Client: The target is gas vesicle protein: MQDHFLEGLISLVHNSPITFDITLTTPGGVIRGTLISTKEYFDRFAESFASAWPGEGGDVLRKSFNQWGDQRSVEGGFDAFVHLKNAHYLDGTGMFPVGPGVLWRGRVAEVSGYTLGQG

The starting minibinder is: SRPLTDEELQRLMELVVEELKAKGVKSLVLRLSDGSEILLPLSDLTPEEVAKIIVEHFDRGDLVSIEADGKVVVRIDRKAN

This is the structural model for those sequences.
Amino acid sequence: MQDHFLEGLISLVHNSPITFDITLTTPGGVIRGTLISTKEYFDRFAESFASAWPGEGGDVLRKSFNQWGDQRSVEGGFDAFVHLKNAHYLDGTGMFPVGPGVLWRGRVAEVSGYTLGQG
Amino acid sequence: SRPLTDEELQRLMELVVEELKAKGVKSLVLRLSDGSEILLPLSDLTPEEVAKIIVEHFDRGDLVSIEADGKVVVRIDRKAN
Repeated sequence: MQDHFLEGLISLVHNSPITFDITLTTPGGVIRGTLISTKEYFDRFAESFASAWPGEGGDVLRKSFNQWGDQRSVEGGFDAFVHLKNAHYLDGTGMFPVGPGVLWRGRVAEVSGYTLGQG
Repeated sequence: SRPLTDEELQRLMELVVEELKAKGVKSLVLRLSDGSEILLPLSDLTPEEVAKIIVEHFDRGDLVSIEADGKVVVRIDRKAN
């Protein structure tokens, strides 16, 4: 079930420096993190990925992912995805991963529920 | 990216406050860049009034975060743009 409020939050993070701490219920489980824009997701992915590659190959990859994220942001269309930074899956035994959270993206249509905050 | 108008931002913040109030949140705390805090009791203020205060501080550039009953729900990341 999809409602307009989550779409509104996604619009806010696409169009401003505002982000939200949020917990989502998805088919893969309960995940928490900070809701971010598509551009920020791919910029962060590009930097993380490029820093793992030696030499100029890393710079080329970084630029490619930055350009991909910029194109998706400029299109202005509704992104069918929700993006998180510092994301952790939650279950009865704790958080996964232990330690720093990861970048995560998932389909908006697959979110069955959400709560603002990271409990 | 296209900047939100103040009217658009106001409306979206009203919806955020309405959702938090509907979920049982009793107060918001605005954390400002000088380290001070503004307590906004939701029993005494309408969502429109709360959103106005949020937008004023966002527009001044001194809003850092918003806490709902002690839990961070909004973060302002000025490096994102």

Consultant: Every structure and outcome here comes from computation, with no affinity actually measured.

Client: If the binder takes Glu19→Ser and Val73→Ala, does it lose grip on the target?

Consultant: Yes, its predicted grip loosens greatly, so the starting design remains our baseline, the best so far. Binder Glu19 rests against target Phe5, while binder Val73 touches target Leu116 and pairs backbones with Asp21. Shorter side chains may sacrifice that packing, but the variant cannot be placed reliably.

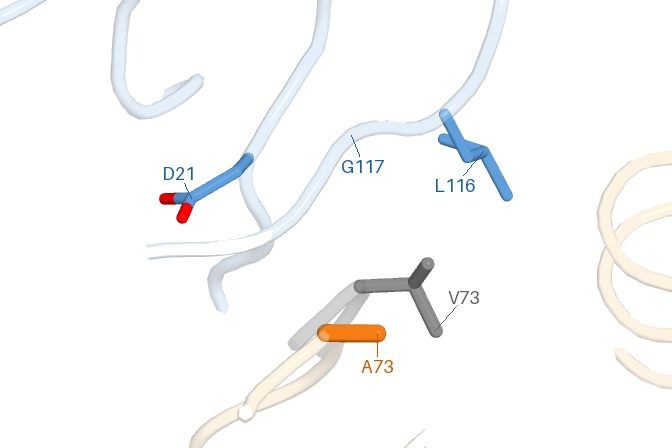
Binder Val73→Ala near target Asp21 and Leu116, with the old side chain gray, the new orange and target residues blue. Throughout, dashed lines are the polar contacts of just the one model drawn; only those that persist from model to model count as bonds in the text.

Client: Suppose the baseline acquires Leu12→Val and Asp77→Trp. Which way does binding move?

Consultant: Downward, the prediction says, so neither stays. Binder Val12 still touches target Leu12 but no longer reaches Gly8. Binder Trp77 keeps the backbone hydrogen bond to target Pro17 but, being uncharged, loses the salt bridge to Lys85. New packing by binder Leu9 and Met13 apparently cannot compensate.

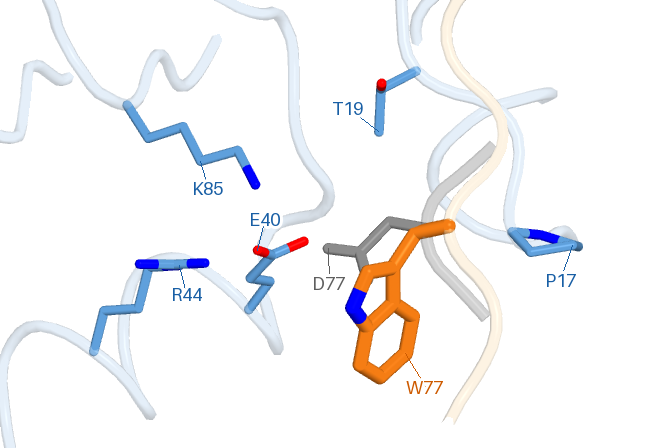
Binder Asp77→Trp near target Pro17, Glu40 and Lys85.

Client: What is the verdict on Leu4→Ile with Ile76→Thr: tighter, looser or the same?

Consultant: Looser, as modelled, and both are dropped. Binder residue 4 keeps target Asn15 but loses Leu12. The binder's smaller, polar Thr76 only grazes target Pro17 and Ile18, a nonpolar patch that probably suits isoleucine better. The salt bridge to target Lys85 also disappears.

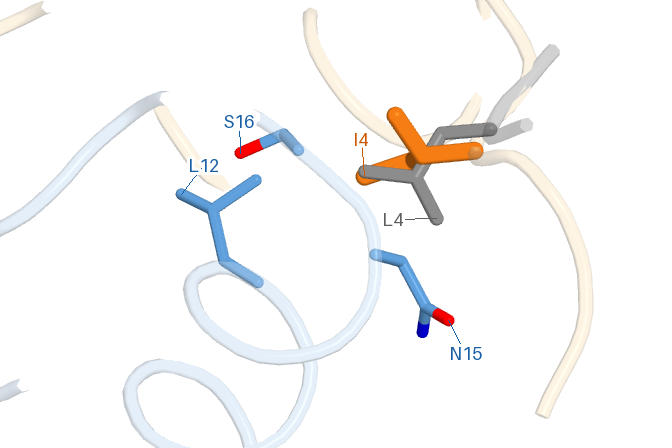
Binder Leu4→Ile near target Leu12 and Asn15.

Client: With Lys23→Asn and Ile76→Lys, is binding increased, decreased or unchanged?

Consultant: Sharply decreased in the prediction, so the baseline holds. Binder Lys23 only brushes target Tyr114 and Thr115, whereas binder Ile76 nestles against target Pro17 and Ile18. A charge on that patch is plausibly costly, though no dependable complex emerges to show it.

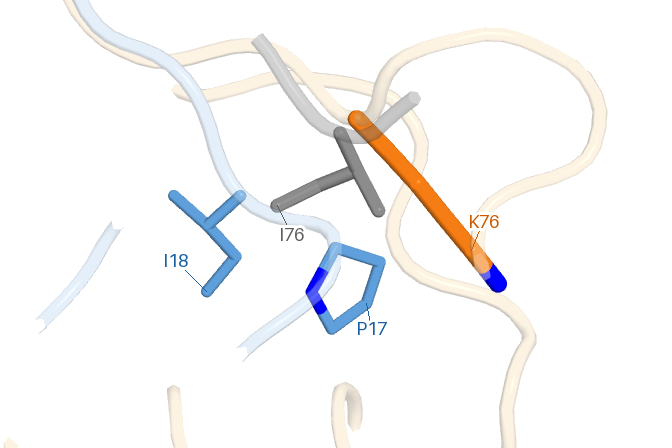
Binder Ile76→Lys near target Pro17 and Ile18.

Client: Do Val73→Met and Arg75→Phe bring a gain in affinity?

Consultant: No, predicted affinity falls steeply, and both are discarded. They sit on the binder strand that pairs with target Thr19 and Asp21. Phenylalanine cannot reproduce binder Arg75's salt bridge to that aspartate, and methionine may crowd the pairing. The variant's placement is too uncertain to check.

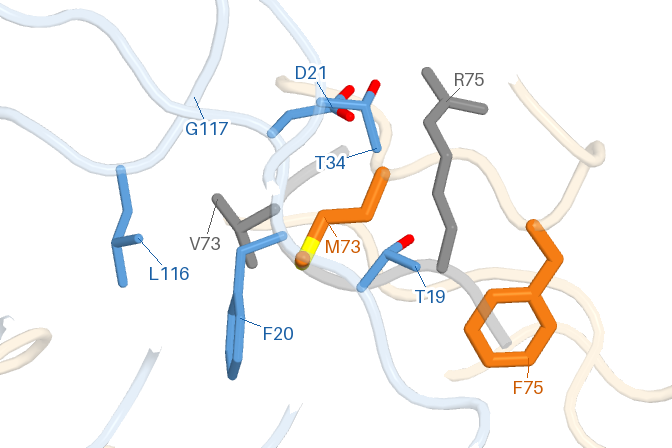
Binder Arg75→Phe and Val73→Met, laid onto the earlier design's pose, near target Thr19, Asp21 and Leu116.

Client: Would a variant with Met13→Leu and Asp77→Tyr lose grip?

Consultant: Yes, its computed grip loosens greatly, leaving the baseline in place. Binder Met13 skims target Leu12, Ile18 and Phe20, while binder Asp77 forms a salt bridge with target Lys85. Losing that charge may matter, but no trustworthy bound structure is available.

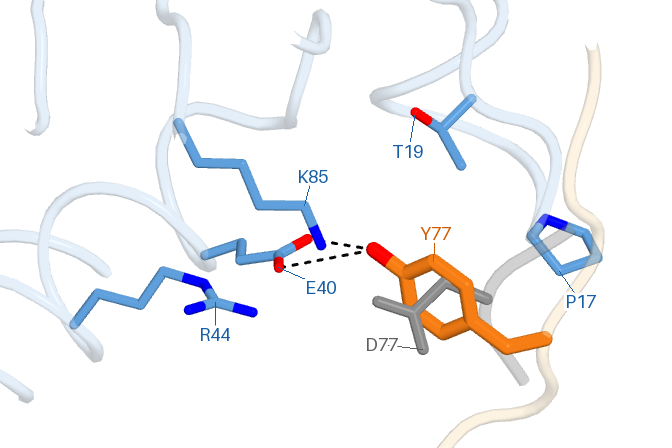
Binder Asp77→Tyr near target Pro17, Glu40 and Lys85.

Client: If the baseline acquires Pro3→Val and Lys23→Gln, where does binding go?

Consultant: Upward, by prediction, and this pair enters the baseline. Where lysine hardly makes contact, binder Gln23 on the first helix lies against target Thr115 and Leu116 and hydrogen-bonds to the latter's backbone. Binder residue 3 loses a faint contact with target Asn15. Glutamine looks the likelier contributor, although this step does not isolate it.

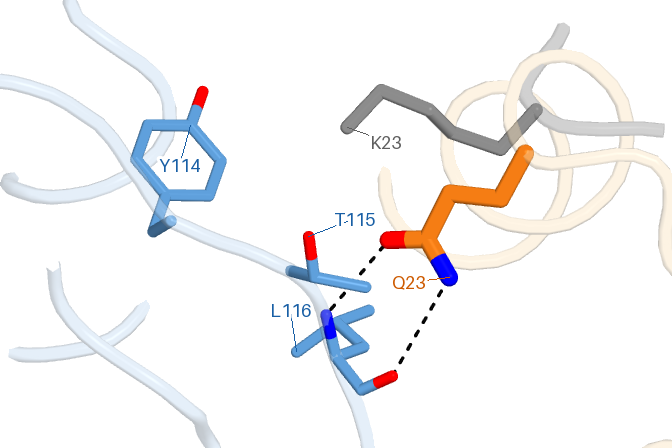
Binder Lys23→Gln near target Tyr114, Thr115 and Leu116.

Client: Tighter, looser or the same for Leu15→Ile with Arg75→Gln?

Consultant: Looser in the model, so neither is kept. Binder residue 15 still meets target Phe5. Binder Gln75 retains its backbone bonds but trades the salt bridge to target Asp21 for a probably weaker hydrogen bond. Binder Gln23 also loses its bond to target Leu116.

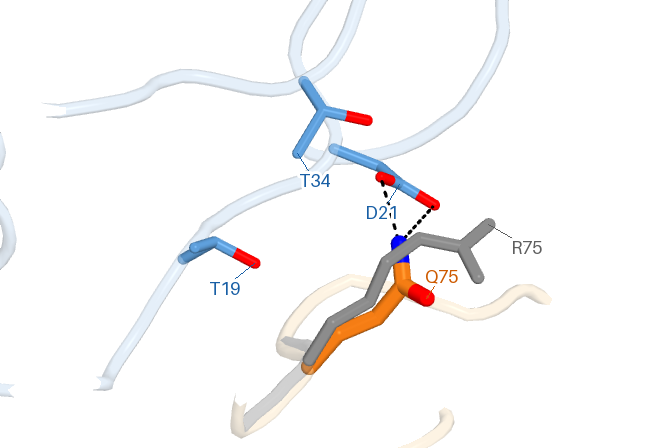
Binder Arg75→Gln near target Thr19, Asp21 and Thr34.

Client: How would you classify binding after Arg2→Lys and Val73→Ile?

Consultant: Greatly decreased, as computed, and the baseline stands. Binder residue 2 loses its backbone hydrogen bond to target Asn15, and binder Ser1 slips off target His14 and Asn15. Binder Ile73 still pairs with target Asp21, but binder Gln23's hydrogen bond goes. These scattered losses may add up.

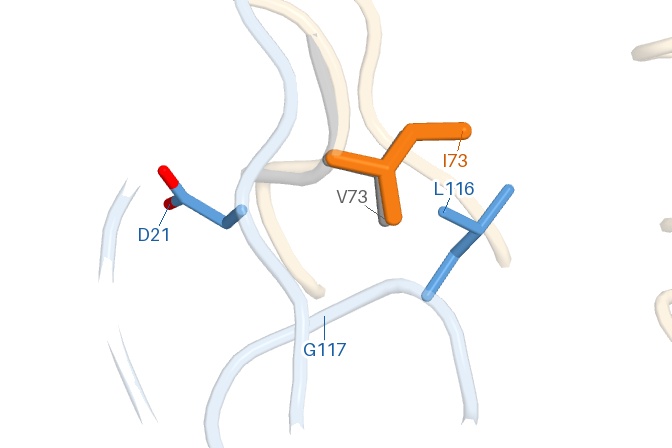
Binder Val73→Ile near target Asp21, Leu116 and Gly117.

Client: Are Ser1→Arg and Lys79→Pro affinity-raising replacements?

Consultant: No, they reduce predicted affinity and are set aside. Binder Arg1 gains a hydrogen bond to target His14's backbone but gives up serine's contact with Asn15. Binder residue 79 makes no lasting contact either way. Binder Gln23 again loses its hydrogen bond, which may contribute.

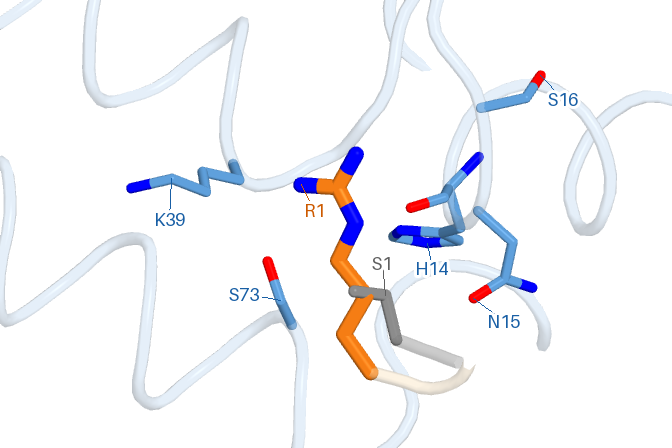
Binder Ser1→Arg near target His14 and Asn15.

Client: Does the binder lose grip with Leu15→Phe and Asp77→Glu?

Consultant: Yes, its modelled grip loosens, so both go. Binder Phe15 still touches target Phe5. The binder's longer Glu77 reaches target Thr19 and forms a Lys85 salt bridge that the current baseline lacks. However, binder Gln23 loses its hydrogen bond and Arg75 its packing against target Asp21, perhaps outweighing those gains.

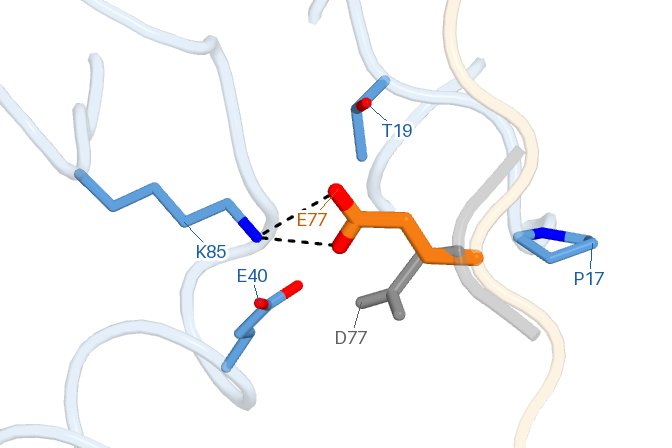
Binder Asp77→Glu near target Thr19, Glu40 and Lys85.

Client: Imagine the baseline with Leu12→Tyr and Glu19→Gln. Which direction does binding take?

Consultant: Upward, according to the prediction, and both join the baseline. Binder Tyr12 preserves packing against target Gly8 and Leu12 and adds a hydrogen bond to Ser11, which leucine's side chain cannot make. Binder Gln19 keeps target Phe5 and adds Leu116; a neutral amide may suit those nonpolar neighbours better. Either replacement, or both, could be responsible.

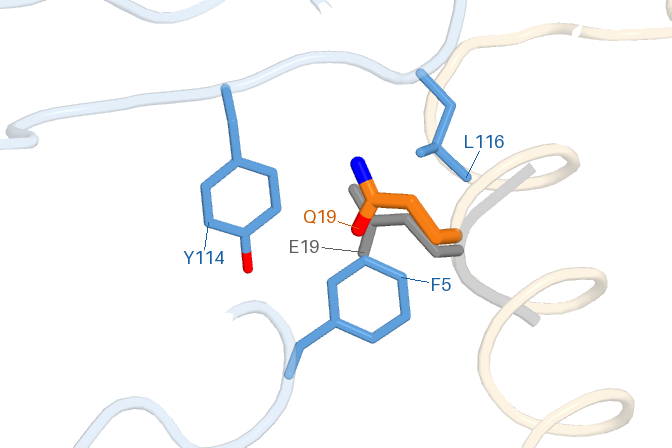
Binder Glu19→Gln near target Phe5, Tyr114 and Leu116.

Client: Your verdict on Leu15→Met with Gln23→Asn?

Consultant: Looser predicted binding, so neither carries forward. Binder Met15 maintains contact with target Phe5. Binder Asn23, one carbon shorter than glutamine, loses target Thr115 and Leu116, suggesting that reach matters. Target Leu116 also exchanges contact with binder Gln19 for Val73.

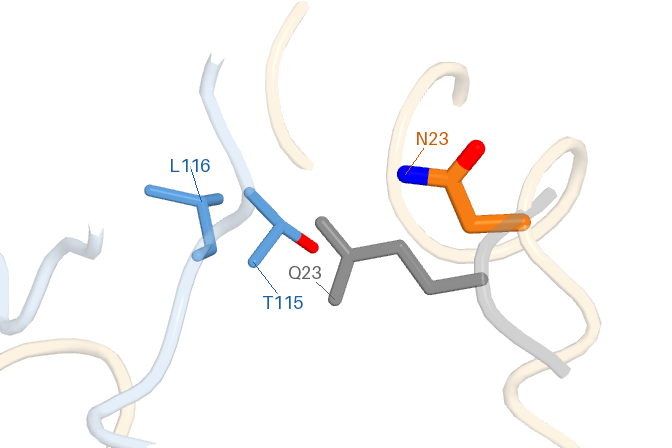
Binder Gln23→Asn near target Thr115 and Leu116.

Client: Do Leu15→Ala and Val72→Pro leave binding increased, decreased or unchanged?

Consultant: Essentially unchanged in the model, so the baseline stays. Even alanine at binder position 15 touches target Phe5, suggesting that bulk is unnecessary there. Binder residue 72 only grazes target Asp21 and Gly117 in either form.

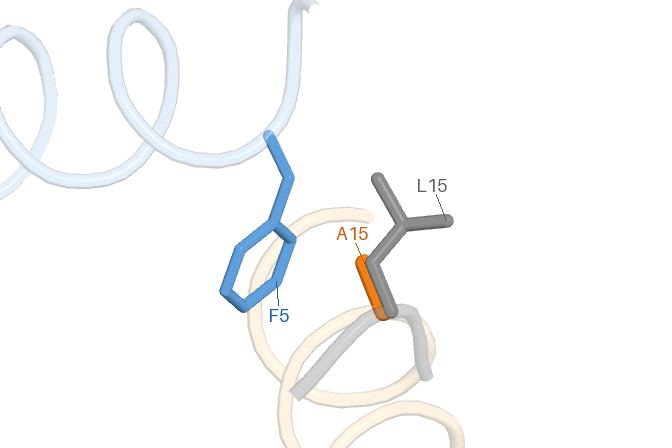
Binder Leu15→Ala beside target Phe5.

Client: Is there an affinity gain from Gln19→Lys and Val73→Leu?

Consultant: No, computed affinity drops sharply, and the pair is rejected. Binder Lys19 adds target Tyr114 to its contacts, and binder Leu73 adds packing against target Asp21 and Leu116. Binder Asp77 loses its salt bridge, but the contacts do not readily explain so large a fall.

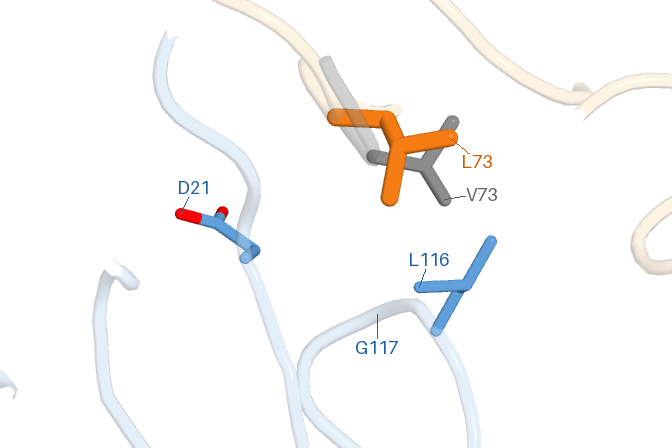
Binder Val73→Leu near target Asp21 and Leu116.

Client: Would Val72→Ala with Val74→Arg cost the binder grip?

Consultant: Yes, a great deal by prediction, so neither survives. Binder Val72 is peripheral, but Val74 sits against target Phe20. A long, charged arginine probably fits poorly by that aromatic ring, though the variant has no reliable docking arrangement to inspect.

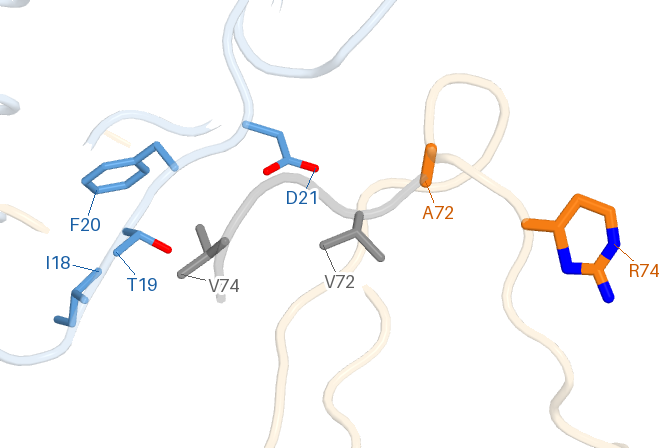
Binder Val74→Arg and Val72→Ala, laid onto the earlier design's pose, near target Phe20 and Asp21.

Client: If the baseline picks up Lys71→Tyr and Val73→Ala, where does binding move?

Consultant: Probably nowhere; the prediction stays about flat and the baseline is retained. Binder residue 71 still scarcely meets target Gln118, and binder Ala73 keeps the backbone bond to target Asp21. That tolerance casts suspicion on Glu19→Ser in the first step, although the surrounding sequence differs.

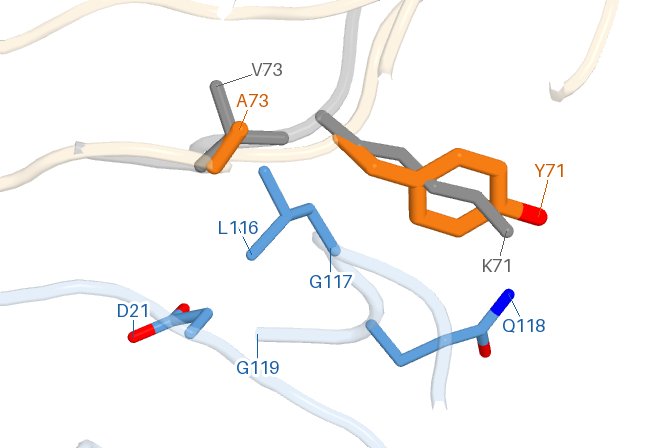
Binder Val73→Ala and Lys71→Tyr near target Asp21 and Gln118.

Client: Is binding tighter, looser or the same with Val74→Thr and Asp77→Leu?

Consultant: Much looser, as predicted, and both are left behind. Binder Thr74 still meets target Phe20 but brings a hydroxyl to a nonpolar contact. Binder Leu77 touches target Thr19 and removes the like charge near Glu40, yet forfeits the Lys85 salt bridge. Both replacements could contribute.

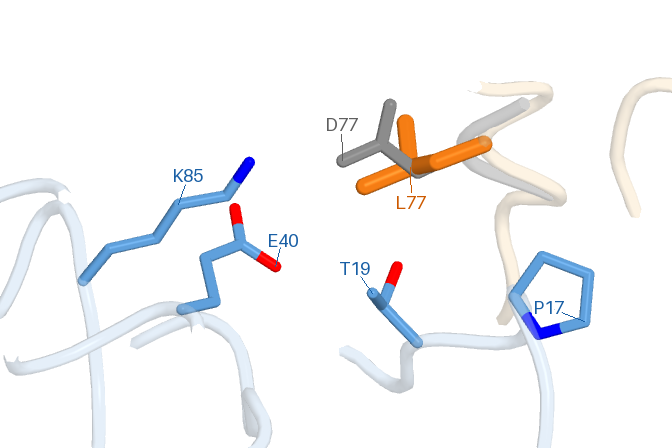
Binder Asp77→Leu near target Thr19, Glu40 and Lys85.

Client: How do you classify the effect of Leu15→Met with Asp77→Glu?

Consultant: Predicted binding is roughly unchanged, so neither is adopted. Binder Met15 touches target Gly8 as well as Phe5, while binder Glu77 keeps the salt bridge and adds target Thr19. Binder Val16 loses target Phe5, possibly offsetting these additions.

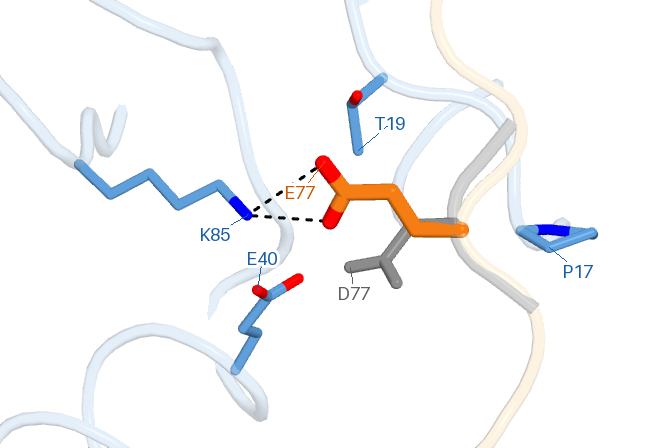
Binder Asp77→Glu near target Pro17, Thr19 and Lys85.

Client: Which design comes out best overall?

Consultant: The one carrying Pro3→Val, Leu12→Tyr, Glu19→Gln and Lys23→Gln. It is predicted to bind far better than the start, with a confidently modelled interface: SRVLTDEELQRYMELVVEQLKAQGVKSLVLRLSDGSEILLPLSDLTPEEVAKIIVEHFDRGDLVSIEADGKVVVRIDRKAN

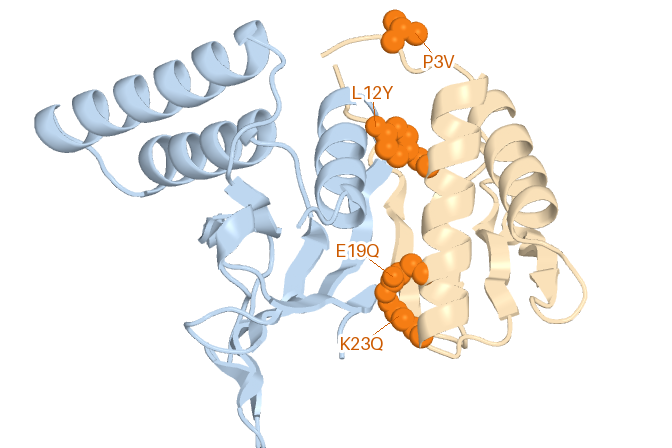
The final complex, with the target pale blue, the binder pale orange and side chains differing from the start as orange spheres.

Client: What does this target want from a binder?

Consultant: The predictions favor backbone pairing from binder residues 73, 75 and 77 to target Asp21, Thr19 and Pro17. Around it, they favor nonpolar binder Val74, Ile76 and Phe58 covering target Phe20, Ile18 and Pro17, with binder Arg75 facing target Asp21 and an acidic residue 77 facing target Lys85.

On the binder's first helix, they favor side chains that pack and can also hydrogen-bond: Tyr12 bonding to target Ser11, and Gln23 reaching the backbone of target Leu116. Binder Val16, Gln19 and Leu20 cover target Phe5 and Leu116, while the binder's opening loop holds target Asn15. Binder position 15 can be small.

They disfavor polar side chains at binder positions 74 and 76, anything larger than valine at 73, asparagine at 23, and losing the charges at 75 or 77. Because every step combines two replacements, these individual preferences remain inferences.